# Replacements in a minibinder against a Carnobacterium transcription activator

The target is a bacterial transcription activator, effector binding domain protein, from Carnobacterium.

Target sequence: MNVRIEERPTFKVVGVKEEISLKDGANLWEIPKFWERVNLDGTANKISDLSHGELGGLVGICTNMRDQRMDYWIGVATTEATPLEFEEVVIEAQIWAVFEVVGPLPTAIQAAWKFVFSEWLPHSDYFHAEGPEVEWYSIGNPTAENYVSEIWIPIMMKEATN

Starting binder sequence: GGEIARFETLESLEAVIERFGEFLLEAAEEDDPEAEFEVEVHFTELPDDKAPDGYKAFLLVVSAGKFLQPLRVFLKKEALQ

Modelled complex:
């Protein structure tokens, strides 16, 4: 799996959010339902249009983790003014481990999540830093064998030992 | 994928495992109807420095054939034996 380390400046995400329960796995069913609704009612297309023809993709972002809740976002990174029907969240400057995932959803990205936490992080020079986790979805057919998605993990360097 | 979920009891965690096991088994059987599959479950303890007080953190992987669902799980310590 291709992994790159990127330092990125602060950026804005424009889209929609839902407050999601983490209790007893509720988020495992609520997040897919949120994506389905956003795709079926045309909201995803409206959000996508804010990227102005760049090979941008939609992001899904877990933010504001608290007690048994979080805010889940579906949006696009953009510098455009936020339309009244949408909301915005600012993602602070951070160092990211970016995992390039090639293959059809959901299998490819699920296998990548397992790799991140079972193989890559434990054997890397990095800790999982505080901050949001991001899934990025390219425009295209998510059932294709060459479909591209990404996982973005906030990281910080482990302290060196000699 | 990669979701974190919180569980207060083993019973509630087992219900989620069973539900994912059923989904994954159905997907595996649809993909290869002539093969026999069974659900596999694997736990790995994760560092709990980000877990809420009173919880332990695990990476849980439910699988059947080539299909899998990893979950990051916070499980209440009282639920452990």
């Amino acid at each position: 799996m291709n992994v790159r380390i990127e330092e990125r400046p602060t950026f804005k995400v424009v889209g929609v959010k839902e407050e999601i329960s983490l209790k007893d796995g509720a988020n495992l069913w609520e997040i897919p339902k949120f994506w389905e609704r956003v795709n079926l009612d045309g909201t995803a297309n409206k959000i996508s249009d804010l990227s102005h023809g760049e090979l941008g993709g939609l992001v899904g972002i877990c933010t504001n983790m608290r007690d048994q809740r979080m805010d889940y976002w579906i949006g696009v990174a953009t510098t455009e003014a936020t339309p009244l029907e949408f909301e915005e969240v600012v993602i602070e400057a951070q160092i990211w481990a970016v995992f390039e995932v090639v293959g059809p959803l959901p299998t490819a990205i699920q296998a990548a999540w397992k790799f991140v936490f079972s193989e890559w992080l434990p054997h890397s020079d990095y800790f999982h830093a505080e901050g949001p986790e991001v899934e990025w979805y390219s425009i295209g057919n998510p059932t294709a064998e060459n479909y591209v998605s990404e996982i973005w993990i906030p990281i910080m360097m482990k302290e060196a030992t000699n | 994928g990669g979701e974190i979920a919180r569980f207060e009891t083993l019973e509630s965690l087992e219900a989620v495992i069973e539900r994912f096991g059923e989904f994954l088994l159905e997907a595996a059987e649809e993909d290869d109807p002539e093969a026999e599959f069974e659900v596999e479950v694997h736990f790995t303890e994760l560092p709990d420095d980000k877990a809420p007080d009173g919880y332990k953190a695990f990476l849980l992987v439910v699988s059947a054939g080539k299909f899998l669902q990893p979950l990051r799980v916070f499980l209440k310590k009282e639920a452990l034996q």

All structures and effects described here come from computation, and none has been measured in an experiment.

Round 1. Q: Compare the V16R variant with the starting binder, the current lead: which is predicted to bind the target more tightly? A: The current lead, so V16 stays. In the binder's first helix, V16 only grazes target D24 and L28. Arginine hydrogen-bonds to the backbone of target D24 and rests against target W29, but binder E3 and R6 lose their packing on target L28 and Q68, respectively. Fitting a long, charged side chain here may cost more than it adds.

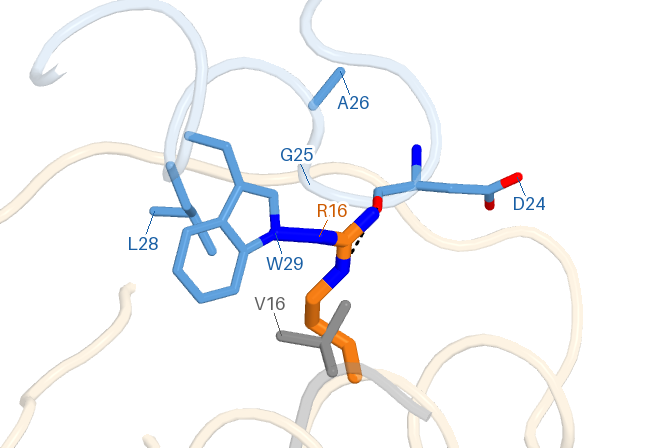
V16R is shown with target D24, G25, A26, L28 and W29, with the old side chain in gray, the new one in orange and the target residues in blue. Dashes in these pictures mark polar contacts in a single prediction; some don't hold up in repeat predictions, and the text doesn't count them.

Round 2. Q: Rank E3M against the current lead: which is expected to bind more strongly? A: Neither; they look equivalent, and the replacement is not kept. Binder E3, in a loop, lies against target L28. Methionine keeps that contact and also reaches target I31. A nonpolar side chain suits these neighbors, yet the added contact brings no clear benefit.

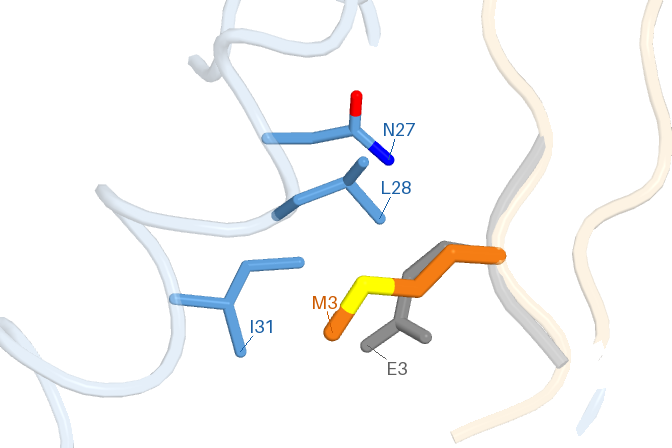
E3M is shown beside target N27, L28 and I31.

Round 3. Q: Could L68N+R72T weaken the interaction with the target? A: Yes, it is predicted to weaken it greatly, and the current lead stands. In the binder's fourth strand, L68 packs against target A111 and K114, while R72 lies on target F117 and forms a salt bridge with target E133. The variant cannot be placed reliably on the target, so its contacts are unknown. Losing a hydrophobic side chain and a charge pair is a plausible cause, but the two effects cannot be separated.

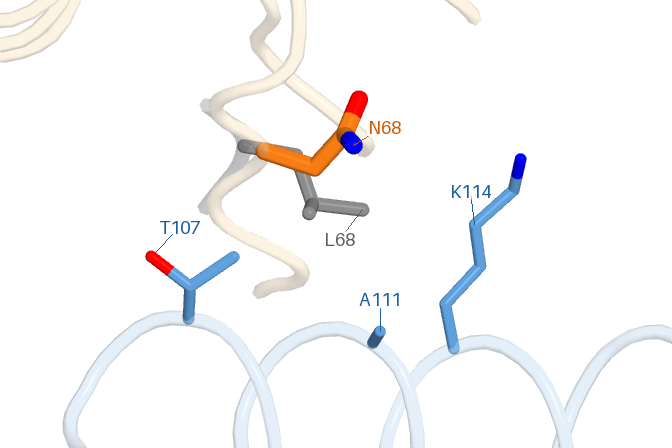
L68N is shown near target T107, A111 and K114, with the variant laid onto the earlier design's pose.

Round 4. Q: Is E3N+F20I best categorized as affinity-enhancing, affinity-reducing or affinity-neutral? A: Affinity-enhancing, by prediction, and the variant becomes the current lead. In the binder's loop, N3 touches target L28 as glutamate does. In its first helix, I20 takes over phenylalanine's packing against target L28 and W29. Binder L68 gains a contact with target Q110, and binder F7 loses one with target G25. Removing a charge beside a leucine may help, as may a smaller hydrophobic residue at position 20, but neither replacement can be credited alone.

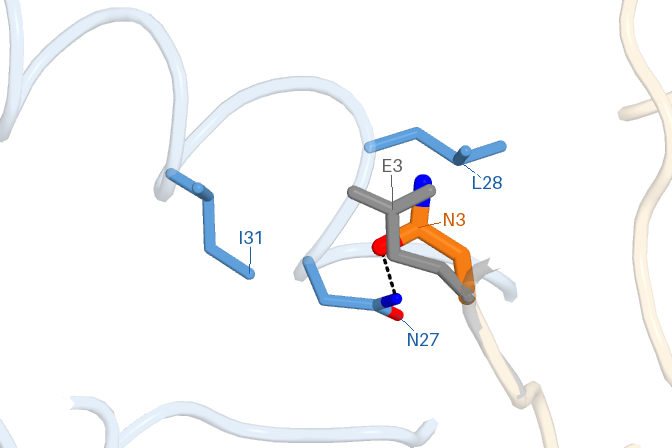
E3N is shown with target N27, L28 and I31.

Round 5. Q: Does N3L+R72L strengthen or weaken the complex with the target? A: It weakens the modelled complex severely and is set aside. In the current lead, loop residue N3 contacts target L28, and fourth-strand R72 engages target F117 and E133. No trustworthy arrangement emerges for the variant. Leucine cannot form a salt bridge, and R72 is also replaced in round 3, so suspicion falls on its loss, although N3L may contribute.

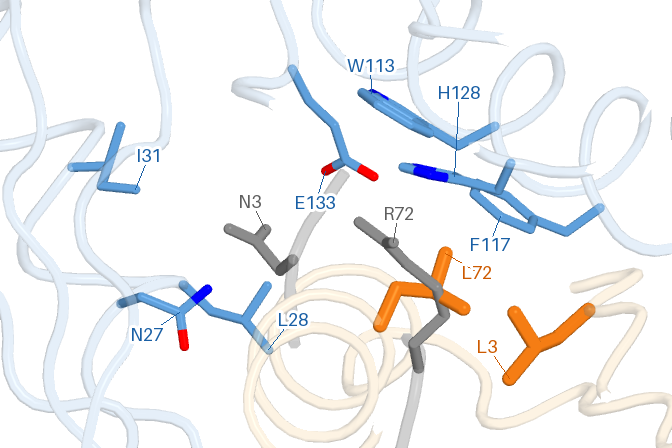
R72L and N3L are shown with target N27, L28, I31, W113, F117, H128 and E133.

Round 6. Q: Which has the tighter predicted binding, the A27Q variant or the current lead? A: Neither; they come out about level, and A27 is retained. This position in the binder's first helix makes no lasting contact with the target as either alanine or glutamine, which probably explains the tolerance. Binder I4 picks up a contact with target L22, to no evident effect.

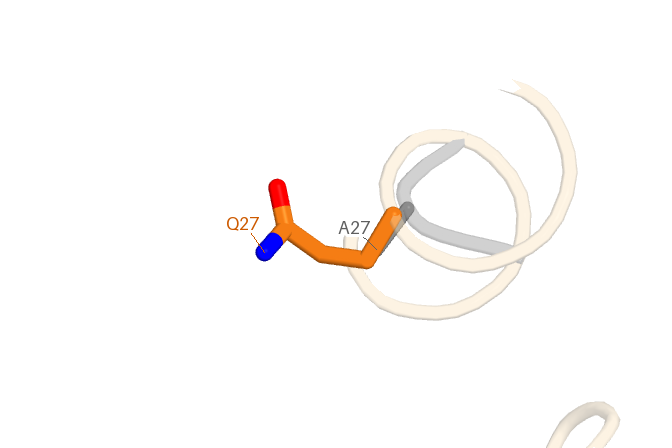
A27Q is shown with no target residue close enough to be drawn.

Round 7. Q: How does A5E+R19A rank against the current lead in predicted binding strength? A: Far below it, so neither replacement is kept. In the binder's first strand, A5 only brushes target L22, G25 and N27. Glutamate packs against target G25 and L28 and hydrogen-bonds to target N27 and the G25 backbone. However, the hydrogen bonds from the binder's I4 backbone to target N27, and from binder R6 to the target's D67 backbone, disappear. In the binder's helix, R19A leaves little of the packing on target W29. Crowding at the strand, uncovering the tryptophan, or both could be responsible.

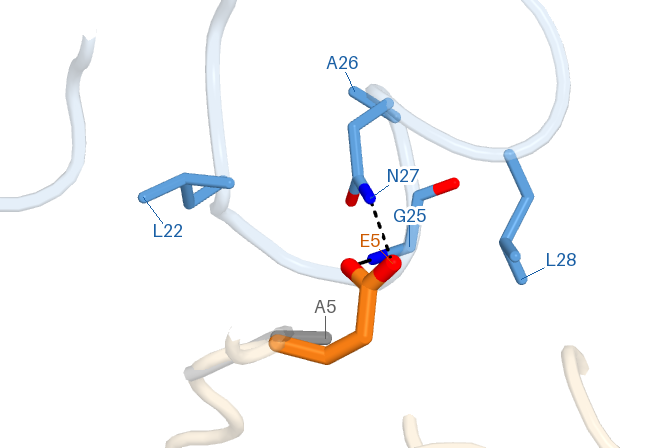
A5E is shown among target L22, G25, A26, N27 and L28.

Round 8. Q: Could R19W weaken the interaction with the target? A: Yes, weaker binding is predicted, and R19 stays. This arginine in the binder's first helix lies against target W29, while tryptophan contacts both W29 and target L28. The contacts alone do not explain the decline. One possibility is that a flexible, positively charged side chain suits the target's aromatic ring better than a second bulky ring does.

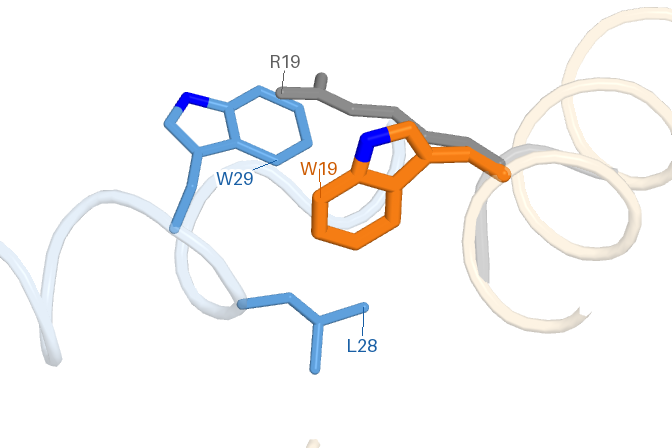
R19W is shown next to target L28 and W29.

Round 9. Q: Which category fits V16L: affinity-enhancing, affinity-reducing or affinity-neutral? A: Affinity-neutral, as computed, so the current lead is unchanged. From the binder's first helix, V16 now packs against target D24, whereas leucine meets target G25, L28 and W29. Taken with round 1, this suggests that the site accepts a somewhat larger nonpolar residue and that arginine's charge or greater length is the difficulty.

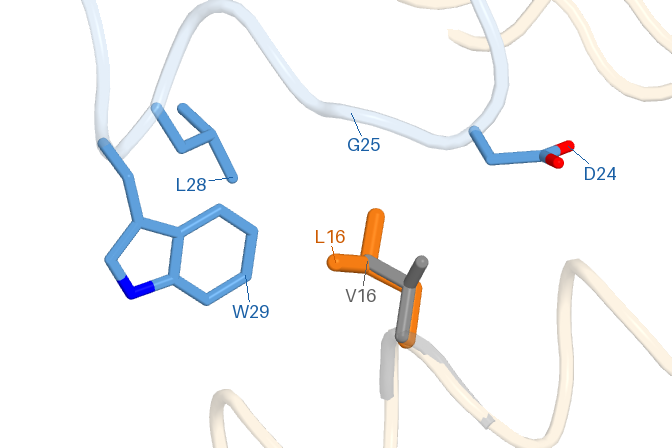
V16L is shown with target D24, G25, L28 and W29.

Round 10. Q: Does I4M+L59F strengthen or weaken the complex? A: It is predicted to do neither and is not carried forward. In the binder's first strand, methionine preserves I4's backbone hydrogen bond to target N27 and adds packing on target L22 and M65. In the third strand, L59F shifts the contacts from target F117 and S118 to K114 and F117. Meanwhile, binder R6 and K50 lose their salt bridges to target D67 and E130, and binder Q69 loses its hydrogen bond to target Q110. Nonpolar gains and polar losses may roughly cancel.

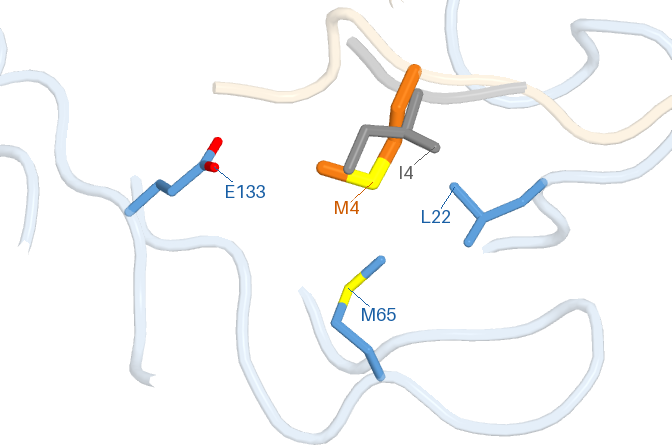
I4M is shown with target L22, M65 and E133.

Round 11. Q: Compare the R6F variant with the current lead: which is expected to bind more tightly? A: The R6F variant, which becomes the current lead. In the binder's first strand, both residues make backbone-to-backbone hydrogen bonds with target L22 and D24 and touch target Q68. Phenylalanine gives up arginine's salt bridge, hydrogen bond and packing with target D67, and instead lies against target L22. Binder Y55 gains a hydrogen bond to target Q68, while binder K50 loses its salt bridge to target E130. Covering the leucine with an aromatic ring may be worth more than charge pairs that must compete with water.

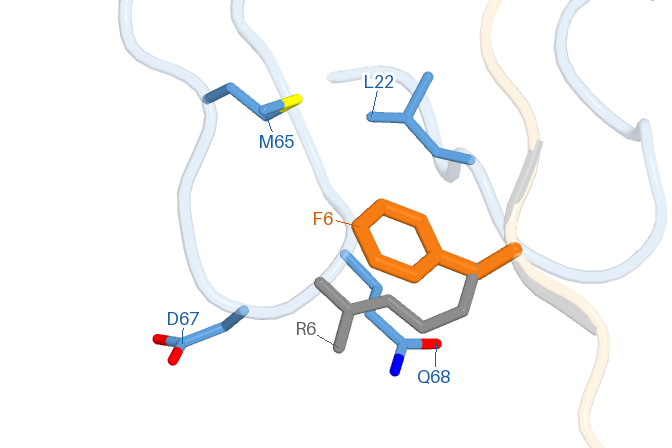
R6F is shown beside target L22, M65, D67 and Q68.

Round 12. Q: Rank F23E against the current lead: which binds more strongly in the prediction? A: Neither has the edge, so F23 remains. In the binder's first helix, phenylalanine has no consistent contact with the target. Glutamate touches target W29 and hydrogen-bonds to it, but the cost of drawing a charged group partly out of water may offset that bond.

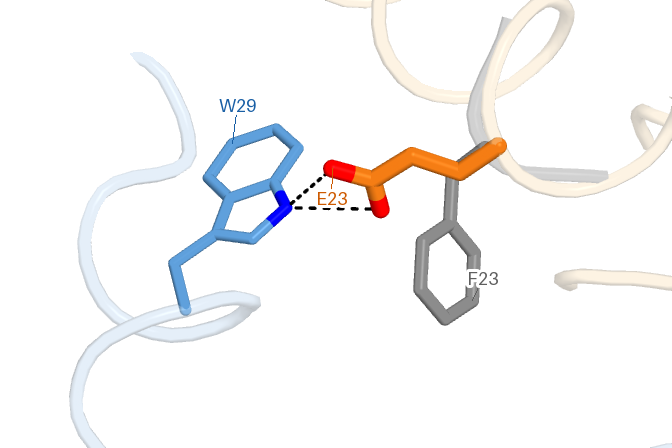
F23E is shown with target W29.

Round 13. Q: Could P70R weaken the interaction with the target? A: Yes, a large loss is predicted, and P70 is kept. In the binder's fourth strand, proline nestles against Q110 and K114 on a target helix. Arginine makes a backbone hydrogen bond to target Q110 and packs on Q110 and W113, but no longer on K114. Binder L68 also loses target K114, and binder L59 loses target S118. Compact proline seems to allow a close fit that a long, positive side chain near the target's lysine disturbs.

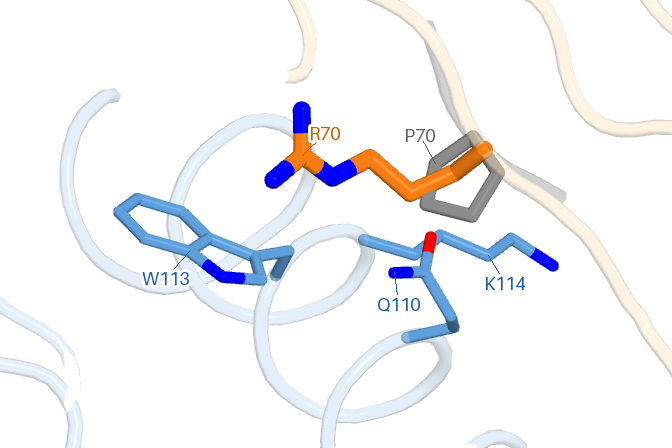
P70R is shown with target Q110, W113 and K114.

Round 14. Q: Is K50D+L68S affinity-enhancing, affinity-reducing or affinity-neutral? A: It is computed to be affinity-reducing, and the current lead holds. Binder K50 reaches from a loop to hydrogen-bond with the backbone of target H128, while aspartate finds no stable partner. In the fourth strand, L68 covers target Q110, A111 and K114, while serine merely skims the first two. Binder Q69 loses its contact with target L28, and binder P70 gains one with target W113. Lost hydrophobic packing would agree with round 3, though the lost loop bond may matter too.

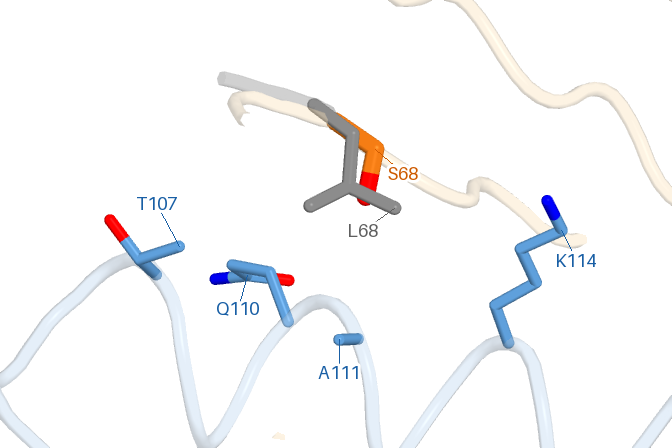
L68S is shown near target T107, Q110, A111 and K114.

Round 15. Q: Does K50N+R72H strengthen or weaken the complex? A: It is expected to weaken it, so both replacements are dropped. In the binder's loop, asparagine hardly reaches target H128 and lacks lysine's hydrogen bond. In the fourth strand, histidine keeps arginine's packing on target F117 but not the salt bridge to target E133. Binder I4 loses target M65, and binder P70 gains target W113. The result again suggests that the E133 charge pair matters, without isolating it from the change at position 50.

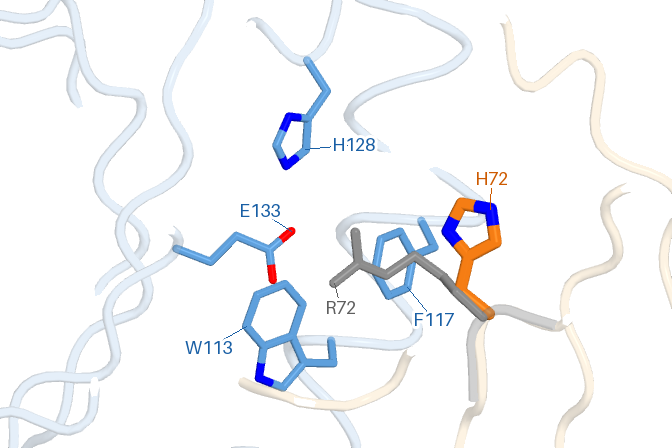
R72H is shown with target W113, F117, H128 and E133.

Round 16. Q: Between the I20L variant and the current lead, which is predicted to bind more tightly? A: Neither; they look alike, and I20 stays. From the binder's first helix, both isomers pack against target L28 and W29, so the exact branching appears unimportant. An added contact between binder P70 and target W113 makes no clear difference.

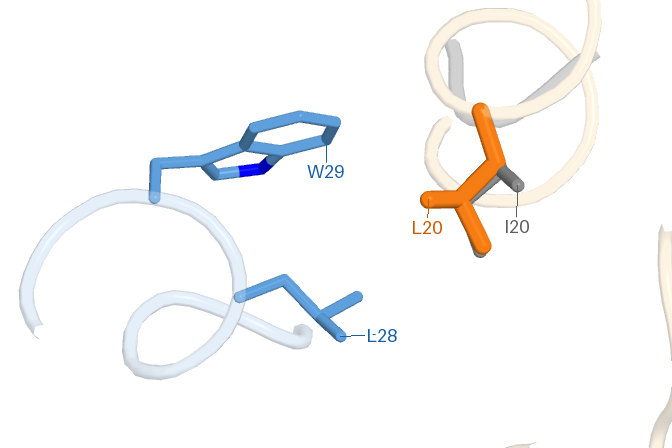
I20L is shown beside target L28 and W29.

Round 17. Q: Where does E8D+I20V rank against the current lead in computed binding strength? A: About level, and it is not adopted. Binder loop residue E8 has only a glancing contact with target Q68, and aspartate is similarly peripheral to target K23 and Q68. In the binder's helix, valine retains isoleucine's packing on target W29 but falls short of L28. Keeping the tryptophan contact may be enough here.

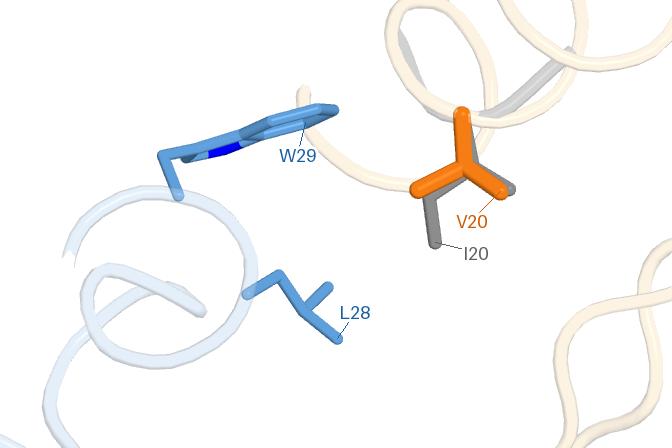
I20V is shown with target L28 and W29.

Round 18. Q: Could I4V+I20V weaken the interaction with the target? A: Unlikely; predicted binding stays similar, and the current lead is retained. In the binder's first strand, V4 loses isoleucine's contact with target M65 but keeps the backbone hydrogen bond to target N27. In the helix, V20 again touches target W29 without L28. Together with round 10, this suggests that position 4 contributes mainly through its backbone.

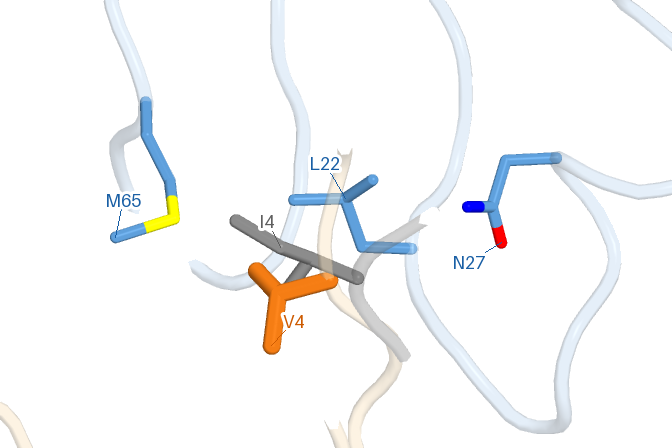
I4V is shown with target L22, N27 and M65.

The best design overall is the round 11 variant, which carries E3N+R6F+F20I and ranks far above the start in predicted binding, with a confidently modelled interface.

Final binder sequence: GGNIAFFETLESLEAVIERIGEFLLEAAEEDDPEAEFEVEVHFTELPDDKAPDGYKAFLLVVSAGKFLQPLRVFLKKEALQ

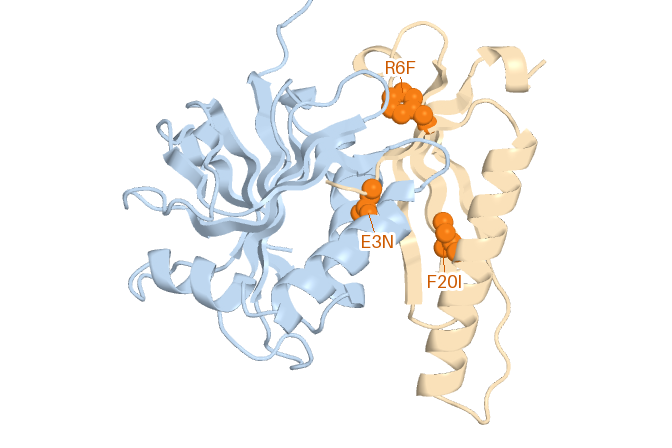
The whole final complex is shown with the target in pale blue, the binder in pale orange and the side chains of E3N+R6F+F20I as orange spheres.

The predictions favor a binder that holds two regions of this target. Along the target's stretch from L22 to W29, binder positions 4 and 6 supply backbone hydrogen bonds, and phenylalanine is preferred to arginine at 6, beside target L22. The binder's helix does best with a modest nonpolar residue at 16, arginine at 19 against target W29, and an aliphatic residue at 20, where isoleucine, leucine and valine all appear acceptable. The benefit of I20 is seen only together with N3.

At the target's helix from Q110 to S118, the predictions favor hydrophobic L68 and compact P70 on the binder, alongside the packing of L59 and V61. They also favor binder R72 spanning target F117 and E133, and K50 reaching the target's H128 backbone, although the evidence for positions 50, 68 and 72 comes from paired replacements. They disfavor arginine at binder positions 16 and 70, tryptophan at 19, A5E+R19A, and variants that make 68 small and polar or remove R72. Added contacts alone are a poor guide, especially when existing ones are lost in exchange.